# Mutating a minibinder against the TonB C-terminal region

The starting design was a 94-residue helical minibinder that laid its first two helices against the C-terminal region of a possible energy transducer TonB from an unclassified Marinobacter.

Target sequence: MRHLSAYRDYPRRARRLGLQGTPVVMFEFDRAGQLLSYRLLEGSPHRILDDAALNMLKQASPFPPVPDDMTSETFRFQLPVAFQLR

Starting binder: MSEKEEEEKKLERKKKRVKRWLKAILKKLEKPLGNDSVEYKVLILRHMLSPMASEDPSNPDAKLRREVLEEMLPEVEKELKKEKKKKKKKKKKQ

Predicted complex (target, then binder):
Amino acid sequence: MRHLSAYRDYPRRARRLGLQGTPVVMFEFDRAGQLLSYRLLEGSPHRILDDAALNMLKQASPFPPVPDDMTSETFRFQLPVAFQLR
Amino acid sequence: MSEKEEEEKKLERKKKRVKRWLKAILKKLEKPLGNDSVEYKVLILRHMLSPMASEDPSNPDAKLRREVLEEMLPEVEKELKKEKKKKKKKKKKQ
């Protein structure tokens, strides 16, 4: 697919309205990169962006497979989802 | 002598594989938002490295991941400083 898909998880309505923010999410995935759990850790000023951040995590699964060098069963990340207009 | 050098090379290969994995995770966040800015990379790496992630520091996997992130973050922070200097110079010339 083309460059248009690069903005799939930034809601078009939020982009048109100029809404920006950086929700912070916490999530876990297994060794195959399958999402096990997720939640909003810090919200943004706009609920539409918070909801989009959680949806992005679901769409991003599976995450890259874990290298064999690490043997834990699950991996937890706290990550910012920055909705910013250039 | 040779054993010590071989163990150091094994560790560096492990770090390279973990680094590639972390970079792939970065792209999973950057691509869908169309945000490949150096500022966003720094923000992501800082959150990955955050002590409030509550991982056991004695866990070998957590230690390995932390060491790789500690090597990556300064490189990207240096790039951010260079970008900020360029932006300041552009503003002054306008």
């Amino acid at each position: 697919m083309r460059h248009l898909s690069a903005y799939r998880d930034y809601p078009r309505r939020a982009r048109r309205l100029g809404l920006q923010g950086t929700p912070v999410v916490m999530f876990e995935f297994d060794r195959a990169g399958q999402l096990l759990s997720y939640r909003l850790l810090e919200g943004s000023p706009h609920r539409i962006l918070d909801d989009a951040a959680l949806n992005m995590l679901k769409q991003a699964s599976p995450f890259p497979p874990v290298p064999d060098d690490m043997t834990s069963e699950t991996f937890r990340f706290q990550l910012p989802v920055a909705f910013q207009l250039r | 002598m040779s054993e010590k050098e071989e163990e150091e090379k094994k560790l560096e290969r492990k770090k390279k594989r973990v680094k590639r994995w972390l970079k792939a995770i970065l792209k999973k966040l950057e691509k869908p938002l169309g945000n490949d800015s150096v500022e966003y990379k720094v923000l992501i790496l800082r959150h990955m490295l955050s002590p409030m992630a509550s991982e056991d520091p004695s866990n070998p996997d957590a230690k390995l991941r932390r060491e790789v992130l500690e090597e990556m973050l300064p490189e990207v922070e240096k790039e951010l400083k260079k970008e900020k200097k360029k932006k300041k110079k552009k503003k002054k010339k306008q």

All structures and binding effects here were computed, and none was measured.

Helix 1 of the binder ran along a largely hydrophobic surface that included target Phe29, Pro64, Met70 and Phe77, with binder Arg17 forming a salt bridge to target Asp69. Helix 2 lay beside the target strand running from Phe77 to Pro80, and a later loop reached target Thr71 and Ser72. Every mutation below was made in the binder, and the starting design served as the first running best.

## 1. Trp21→Ile + Gly34→Val

Trp21 in helix 1 nestled among target Phe29, Pro64, Val66, Pro67, Met70, Phe75 and Phe77, while Gly34 in the following loop hydrogen-bonded to target Ala6 and Arg86. In simulations of the complex, this variant was predicted to bind far less favorably than the running best.

No reliable bound arrangement emerged. Isoleucine may have been too small to replace the indole ring, but the two mutations could not be separated here.

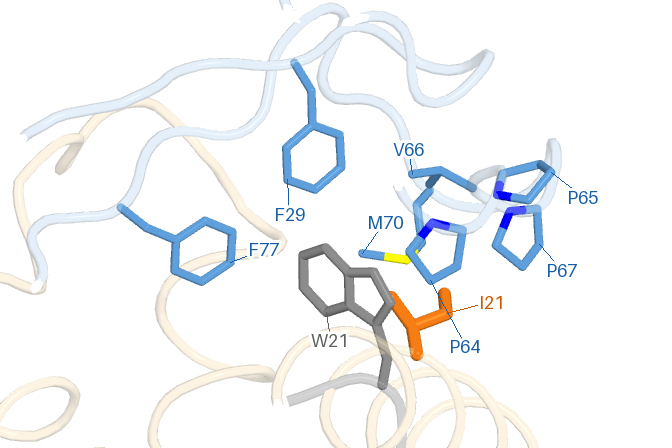
Trp21→Ile, with the old side chain gray, the new one orange, and target residues including Phe29, Pro64 and Phe77 blue. Only one of the repeated predictions is pictured each time, with dashes for its possible hydrogen bonds; the text follows the consensus of the predictions, so the two can differ.

## 2. Leu33→Gln

Leu33, at the end of helix 1, touched target Asp9, Met56, Val81 and Phe83. Leu33→Gln yielded a binder predicted to grip about as firmly as the running best, and it was not kept.

Glutamine exchanged those contacts for a hydrogen bond to the backbone of target Ala82, which may have offset the lost packing.

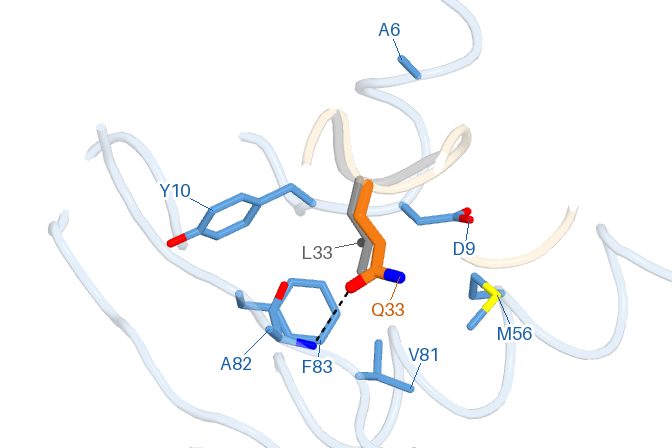
Leu33→Gln beside target Asp9, Met56, Val81 and Ala82.

## 3. Trp21→Val + Asn35→Tyr

Trp21 filled the hydrophobic patch around target Pro64, whereas loop residue Asn35 only grazed target Ala82, Gln84 and Arg86. Grafting both mutations onto the running best greatly loosened its predicted grip.

Again the binder could not be placed with confidence. Suspicion fell on the feature shared with design 1, a small branched side chain at position 21.

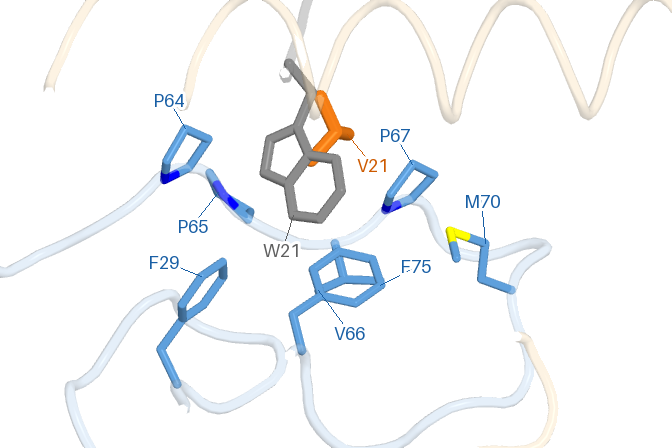
Trp21→Val among target Phe29, Pro64, Val66 and Phe75.

## 4. Trp21→Ile + Asp61→Gln

Besides its packing, Trp21 hydrogen-bonded to the target backbone at Pro64 and Pro65. Loop residue Asp61 touched target Met70 and hydrogen-bonded to Thr71 and Ser72. The computed effect of the pair on binding was strongly negative.

There was no trustworthy complex to inspect. Replacing Trp21 had now gone badly alongside three different mutations, suggesting that its ring anchored the interface.

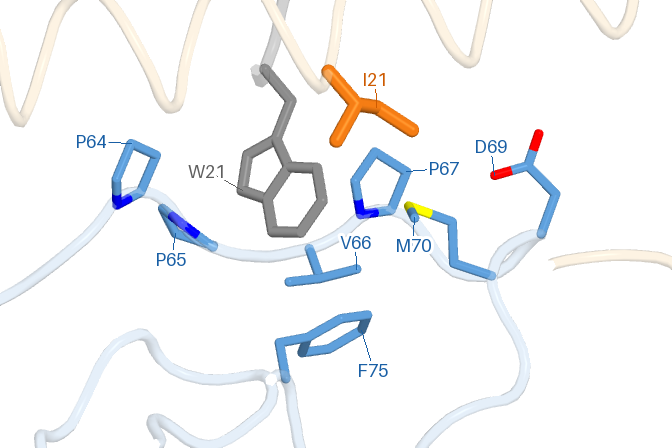
Trp21→Ile near target Pro64, Pro67, Met70 and Phe75.

## 5. Ile25→Val

Ile25, one helical turn from Trp21, rested against target Pro64 and Phe77. The predicted outcome of shortening it was no real change in binding, so isoleucine stayed.

Valine still reached target Pro64 but lost Phe77, a contact that apparently mattered little at this position.

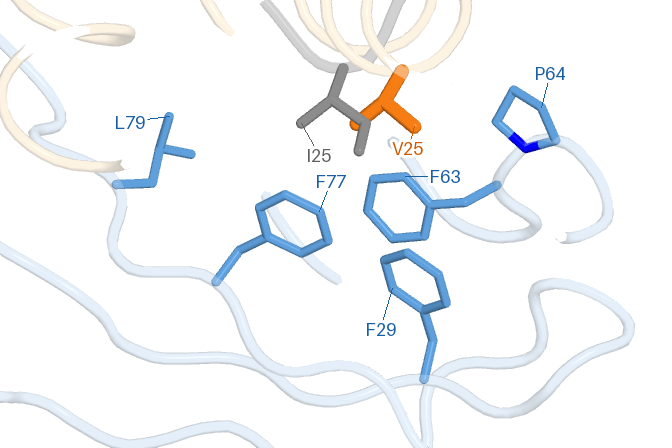
Ile25→Val facing target Pro64 and Phe77.

## 6. Ile25→Met + Ile44→Phe

Ile25 met target Pro64 and Phe77, and Ile44 in helix 2 leaned on target Pro80. In the modelled complex, the double mutant bound about as favorably as the running best and was set aside.

Methionine added target Phe27, Phe29 and Phe63, while the new phenylalanine contacted target Leu79. Losses elsewhere, including the hydrogen bond from binder Lys28 to target Ala60, may have cancelled the extra packing.

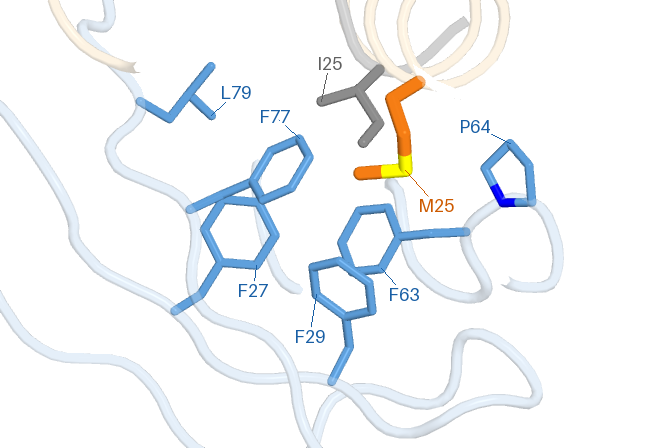
Ile25→Met among target Phe27, Phe29, Phe63 and Phe77.

## 7. Tyr40→Val + His47→Ser

In helix 2, Tyr40 lay against target Pro80 and Ala82 and hydrogen-bonded to their backbone, while His47 covered target Gln78 and Pro80. The pair yielded a binder expected to grip less firmly than the running best.

Valine made no lasting target contact. Serine bonded to the backbone of target Gln78 but no longer reached Pro80. Removing both rings probably left this strand poorly covered, though neither mutation was tested alone.

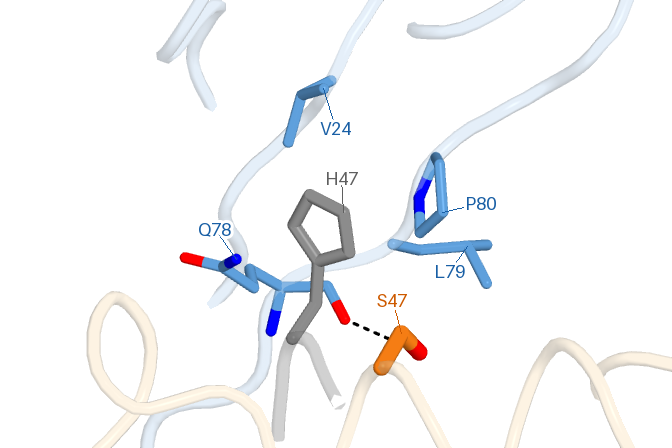
His47→Ser beside target Val24, Gln78 and Pro80.

## 8. Leu33→Phe

Leu33 sat among target Asp9, Met56, Val81 and Phe83. Grafting phenylalanine onto the running best here left its predicted grip essentially unchanged, and leucine remained.

The ring contacted only target Val81, so its greater hydrophobic surface seemed to go mostly unused.

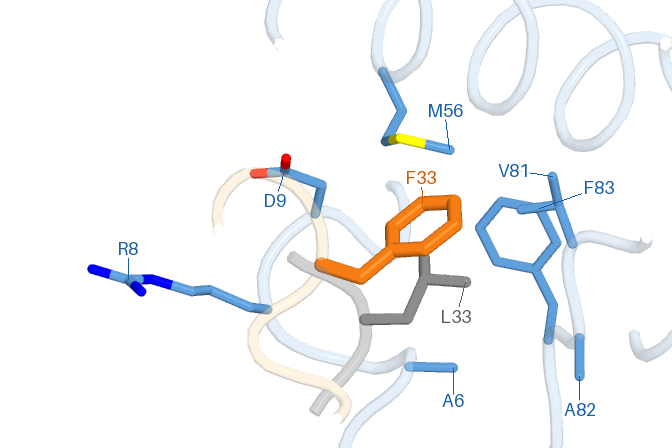
Leu33→Phe near target Met56, Val81 and Phe83.

## 9. Leu33→Tyr

The same leucine, with its contacts to target Asp9, Met56, Val81 and Phe83, became tyrosine. The modelled effect on binding was neutral, and the mutation was not adopted.

Tyrosine lay against target Asp9, Tyr10 and Phe83. With glutamine and phenylalanine also tolerated, the starting design appeared to need no particular side chain here.

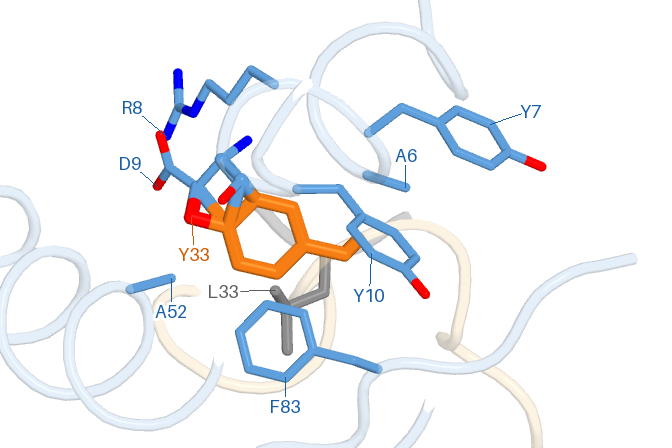
Leu33→Tyr beside target Asp9, Tyr10 and Phe83.

## 10. Asp61→Gln

Asp61, which contacted target Met70, Thr71 and Ser72, was now mutated alone. The computed outcome was no real change in binding, so aspartate stayed.

Glutamine kept the contact with target Met70 and hydrogen-bonded to Thr71, apparently an adequate substitute. This pointed to Trp21→Ile as the source of the large loss in design 4.

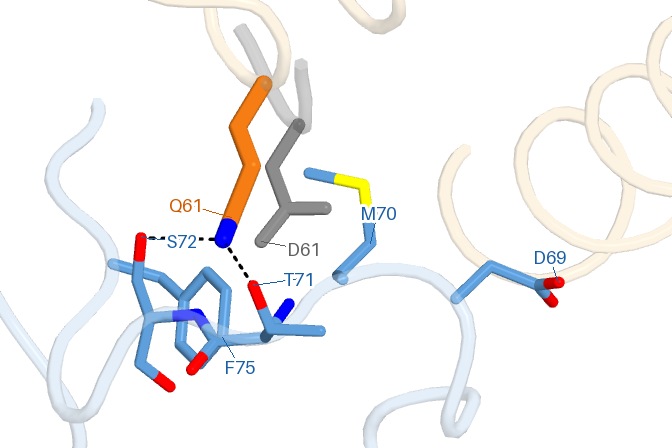
Asp61→Gln next to target Met70, Thr71 and Ser72.

## 11. Gly34→Thr + Glu55→Asp

The Gly34 backbone bonded to target Ala6 and Arg86, and loop residue Glu55 merely brushed target Arg76. Simulations predicted that this variant would bind about as favorably as the running best, and it was not carried forward.

Threonine traded the backbone bonds for contact with target Ala82, while aspartate formed a salt bridge with target Arg76. The changes may have balanced, or the bridge may have been worth little, as is common for exposed charge pairs.

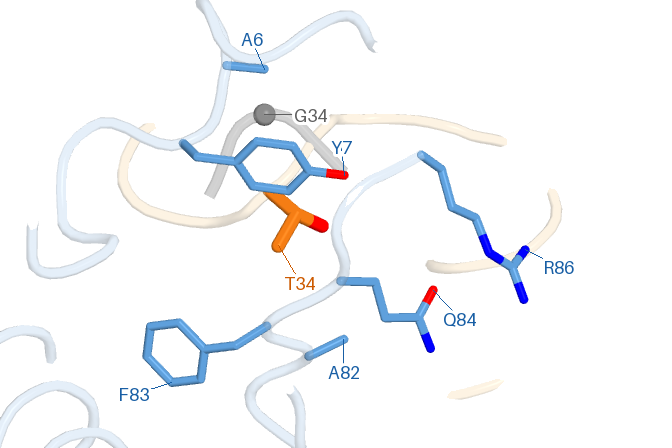
Gly34→Thr near target Ala6, Ala82 and Arg86.

## 12. Ala24→Phe + Gly34→Phe

Ala24 in helix 1 touched target Pro64, and Gly34 held target Ala6 and Arg86 through its backbone. Two phenylalanines yielded a binder predicted to grip just about as firmly, leaving the running best in place.

Binder Phe24 still met only target Pro64, and binder Phe34 rested on target Ala6 and Tyr7. Both sites seemed to have room for bulk without rewarding it.

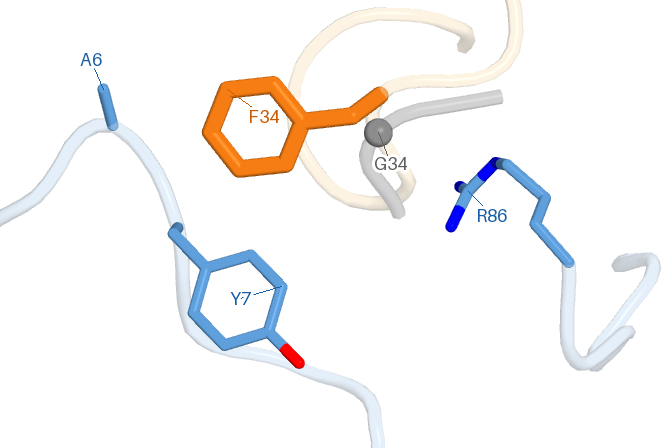
Gly34→Phe beside target Ala6, Tyr7 and Arg86.

## 13. Trp21→Phe

Trp21 combined broad hydrophobic contact with hydrogen bonding to the backbone of target Pro64 and Pro65. Putting phenylalanine in its place left the modelled grip much the same, and tryptophan was retained.

Phenylalanine lost the hydrogen bonding but still fitted against target Phe29, Pro64 through Pro67, and Met70. Set against the isoleucine and valine designs, this suggested that a broad aromatic face mattered more than the indole NH.

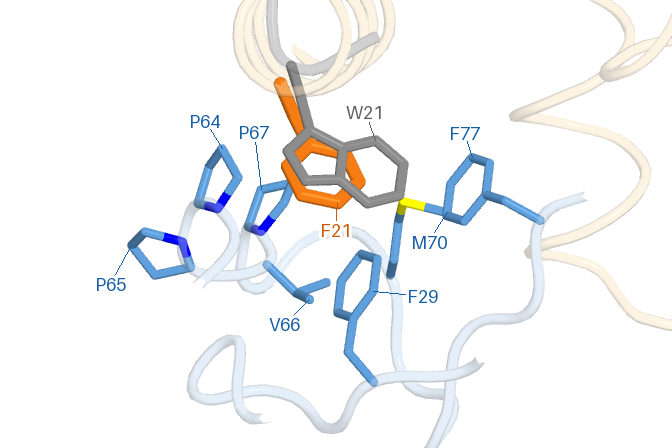
Trp21→Phe among target Phe29, Pro64, Val66 and Met70.

## 14. Gly34→Tyr

Gly34, the backbone partner of target Ala6 and Arg86, was changed on its own. The predicted effect on binding was neutral, so glycine stayed.

Tyrosine gave up those bonds and settled against target Tyr7. As with threonine and phenylalanine, new packing may have compensated, which made Gly34→Val the less likely culprit in design 1.

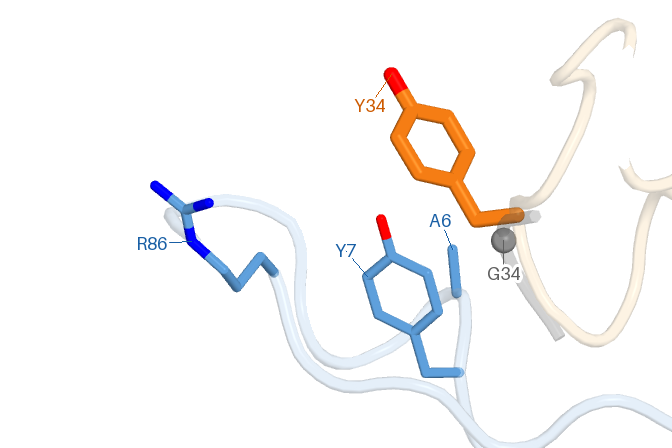
Gly34→Tyr near target Ala6, Tyr7 and Arg86.

## 15. Pro32→Glu

Pro32, near the end of helix 1, contacted target Asp9 and Met56. The predicted outcome of Pro32→Glu was a gain in binding, and this design became the running best.

Glutamate lay against target Met56 and Ala60. Next door, binder Leu33 left target Val81 and Phe83 and formed backbone-to-backbone hydrogen bonds with target Tyr7 and Arg8, while binder Gly34 released target Ala6. Proline restricts backbone geometry, so removing it plausibly let this segment pair with the target's N-terminal stretch.

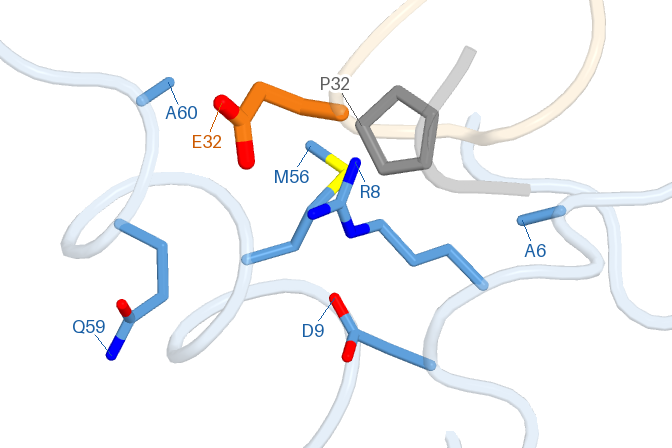
Pro32→Glu among target Arg8, Asp9, Met56 and Ala60.

## 16. Leu43→Tyr

With Glu32 in place, Leu43 in helix 2 touched target Leu4 and Pro80. In simulations of the complex, the tyrosine variant was predicted to bind less favorably than the running best, and it was dropped.

Tyrosine had the same partners, so its own contacts did not explain the loss. A larger, more polar ring may have shifted the fit, since binder Tyr40 lost target Ser5 and binder Arg65 lost its bond to target Arg76.

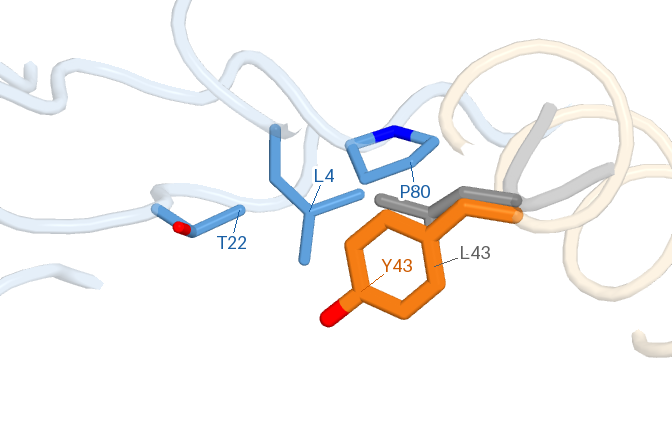
Leu43→Tyr beside target Leu4, Thr22 and Pro80.

## 17. Lys31→Gln + His47→Asn

Lys31 in helix 1 scarcely reached target Arg8, while His47 contacted target Val24, Gln78 and Pro80. The pair yielded a binder expected to hold on as firmly as the running best, and neither mutation was kept.

Glutamine remained peripheral. Asparagine lost target Val24 but kept Gln78 and Pro80 and hydrogen-bonded to Gln78, suggesting that position 47 could cover the strand without a ring.

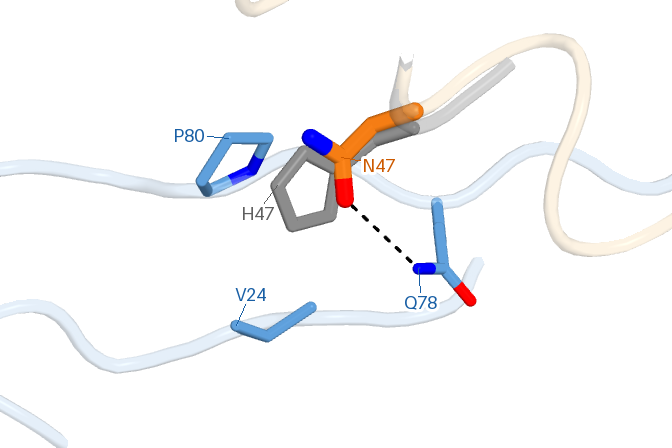
His47→Asn facing target Val24, Gln78 and Pro80.

## 18. Val38→Thr + Arg65→Gln

Val38 in helix 2 had no consistent target contact. Arg65 in helix 3 touched target Met70 and Phe77 and bonded to the backbone of target Arg76. Grafting both mutations onto the running best improved its predicted grip, and both were carried forward.

Threonine also made no stable contact, and glutamine kept only target Met70. The gains appeared elsewhere: binder Met52 engaged target Leu41 and Arg76, and binder Lys14 bonded to the backbone of target Asp69. Removing a positive charge near target Arg76 may have helped the Met52 loop settle, but neither mutation could be credited alone.

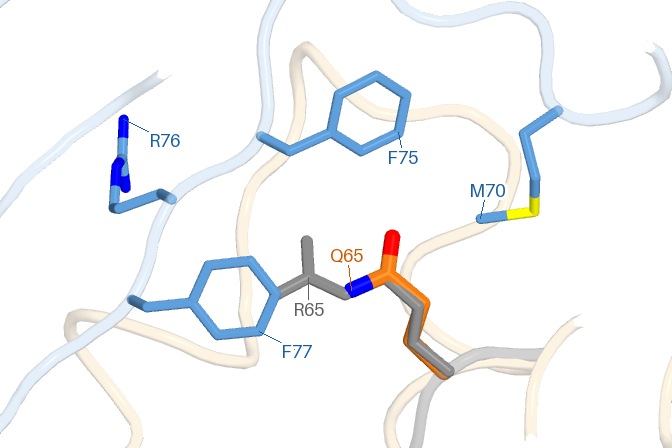
Arg65→Gln near target Met70, Arg76 and Phe77.

## 19. Leu33→Gln + Glu55→Gln

Leu33 now rested on target Ala6 and paired with the backbone of target Tyr7 and Arg8, while Glu55 had no regular target partner. The computed effect on binding was negative, and the pair was discarded.

Binder Gln33 moved to target Met56 and Val81, losing the backbone pairing, and binder Asn35 lost its bonds to target His3 and Ser5. Binder Gln55 gained hydrogen bonding to target Thr74. Leu33→Gln had been neutral in design 2, so leucine may have mattered more once this segment rearranged, although Glu55→Gln could also have contributed.

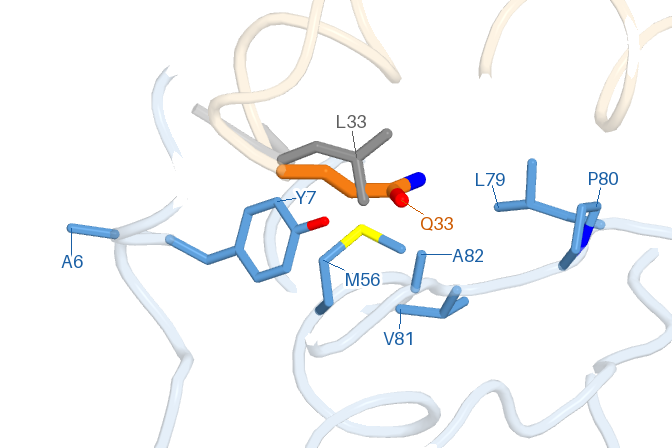
Leu33→Gln among target Ala6, Tyr7, Met56 and Val81.

## The best design and what the target favors

The best design overall was design 18, carrying Pro32→Glu + Val38→Thr + Arg65→Gln. It was predicted to bind far better than the start, with a confidently modelled interface.

Final binder: MSEKEEEEKKLERKKKRVKRWLKAILKKLEKELGNDSTEYKVLILRHMLSPMASEDPSNPDAKLQREVLEEMLPEVEKELKKEKKKKKKKKKKQ

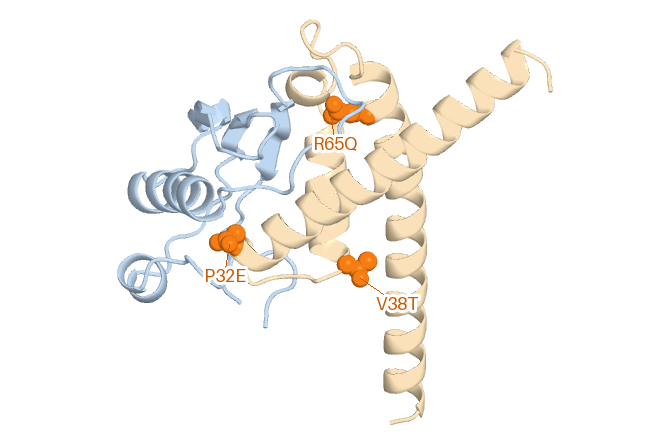
The final complex, with the target pale blue, the binder pale orange and the mutated side chains as orange spheres.

The predictions favored an aromatic anchor, tryptophan or phenylalanine, at binder position 21, set into the patch around target Phe29, Pro64 and Val66. Nearby position 25 accepted several hydrophobic side chains. Along the target strand around Pro80, the favored binder residues were Tyr40, Leu43 and a polar residue at 47 able to reach both target Gln78 and Pro80.

At the end of helix 1, the models preferred glutamate to proline at position 32. In the final complex it formed a salt bridge with target Arg8, while binder Leu33 and Asn35 hydrogen-bonded to the target's N-terminal backbone. Binder Thr38 and Gln65 were favored as a pair.

The predictions argued against small branched residues at binder position 21, tyrosine at 43, shrinking 40 and 47 together, and glutamines at both 33 and 55 once the backbone pairing had formed. Extra bulk at 24, 25, 33, 34 or 44 brought no predicted gain in the combinations tried.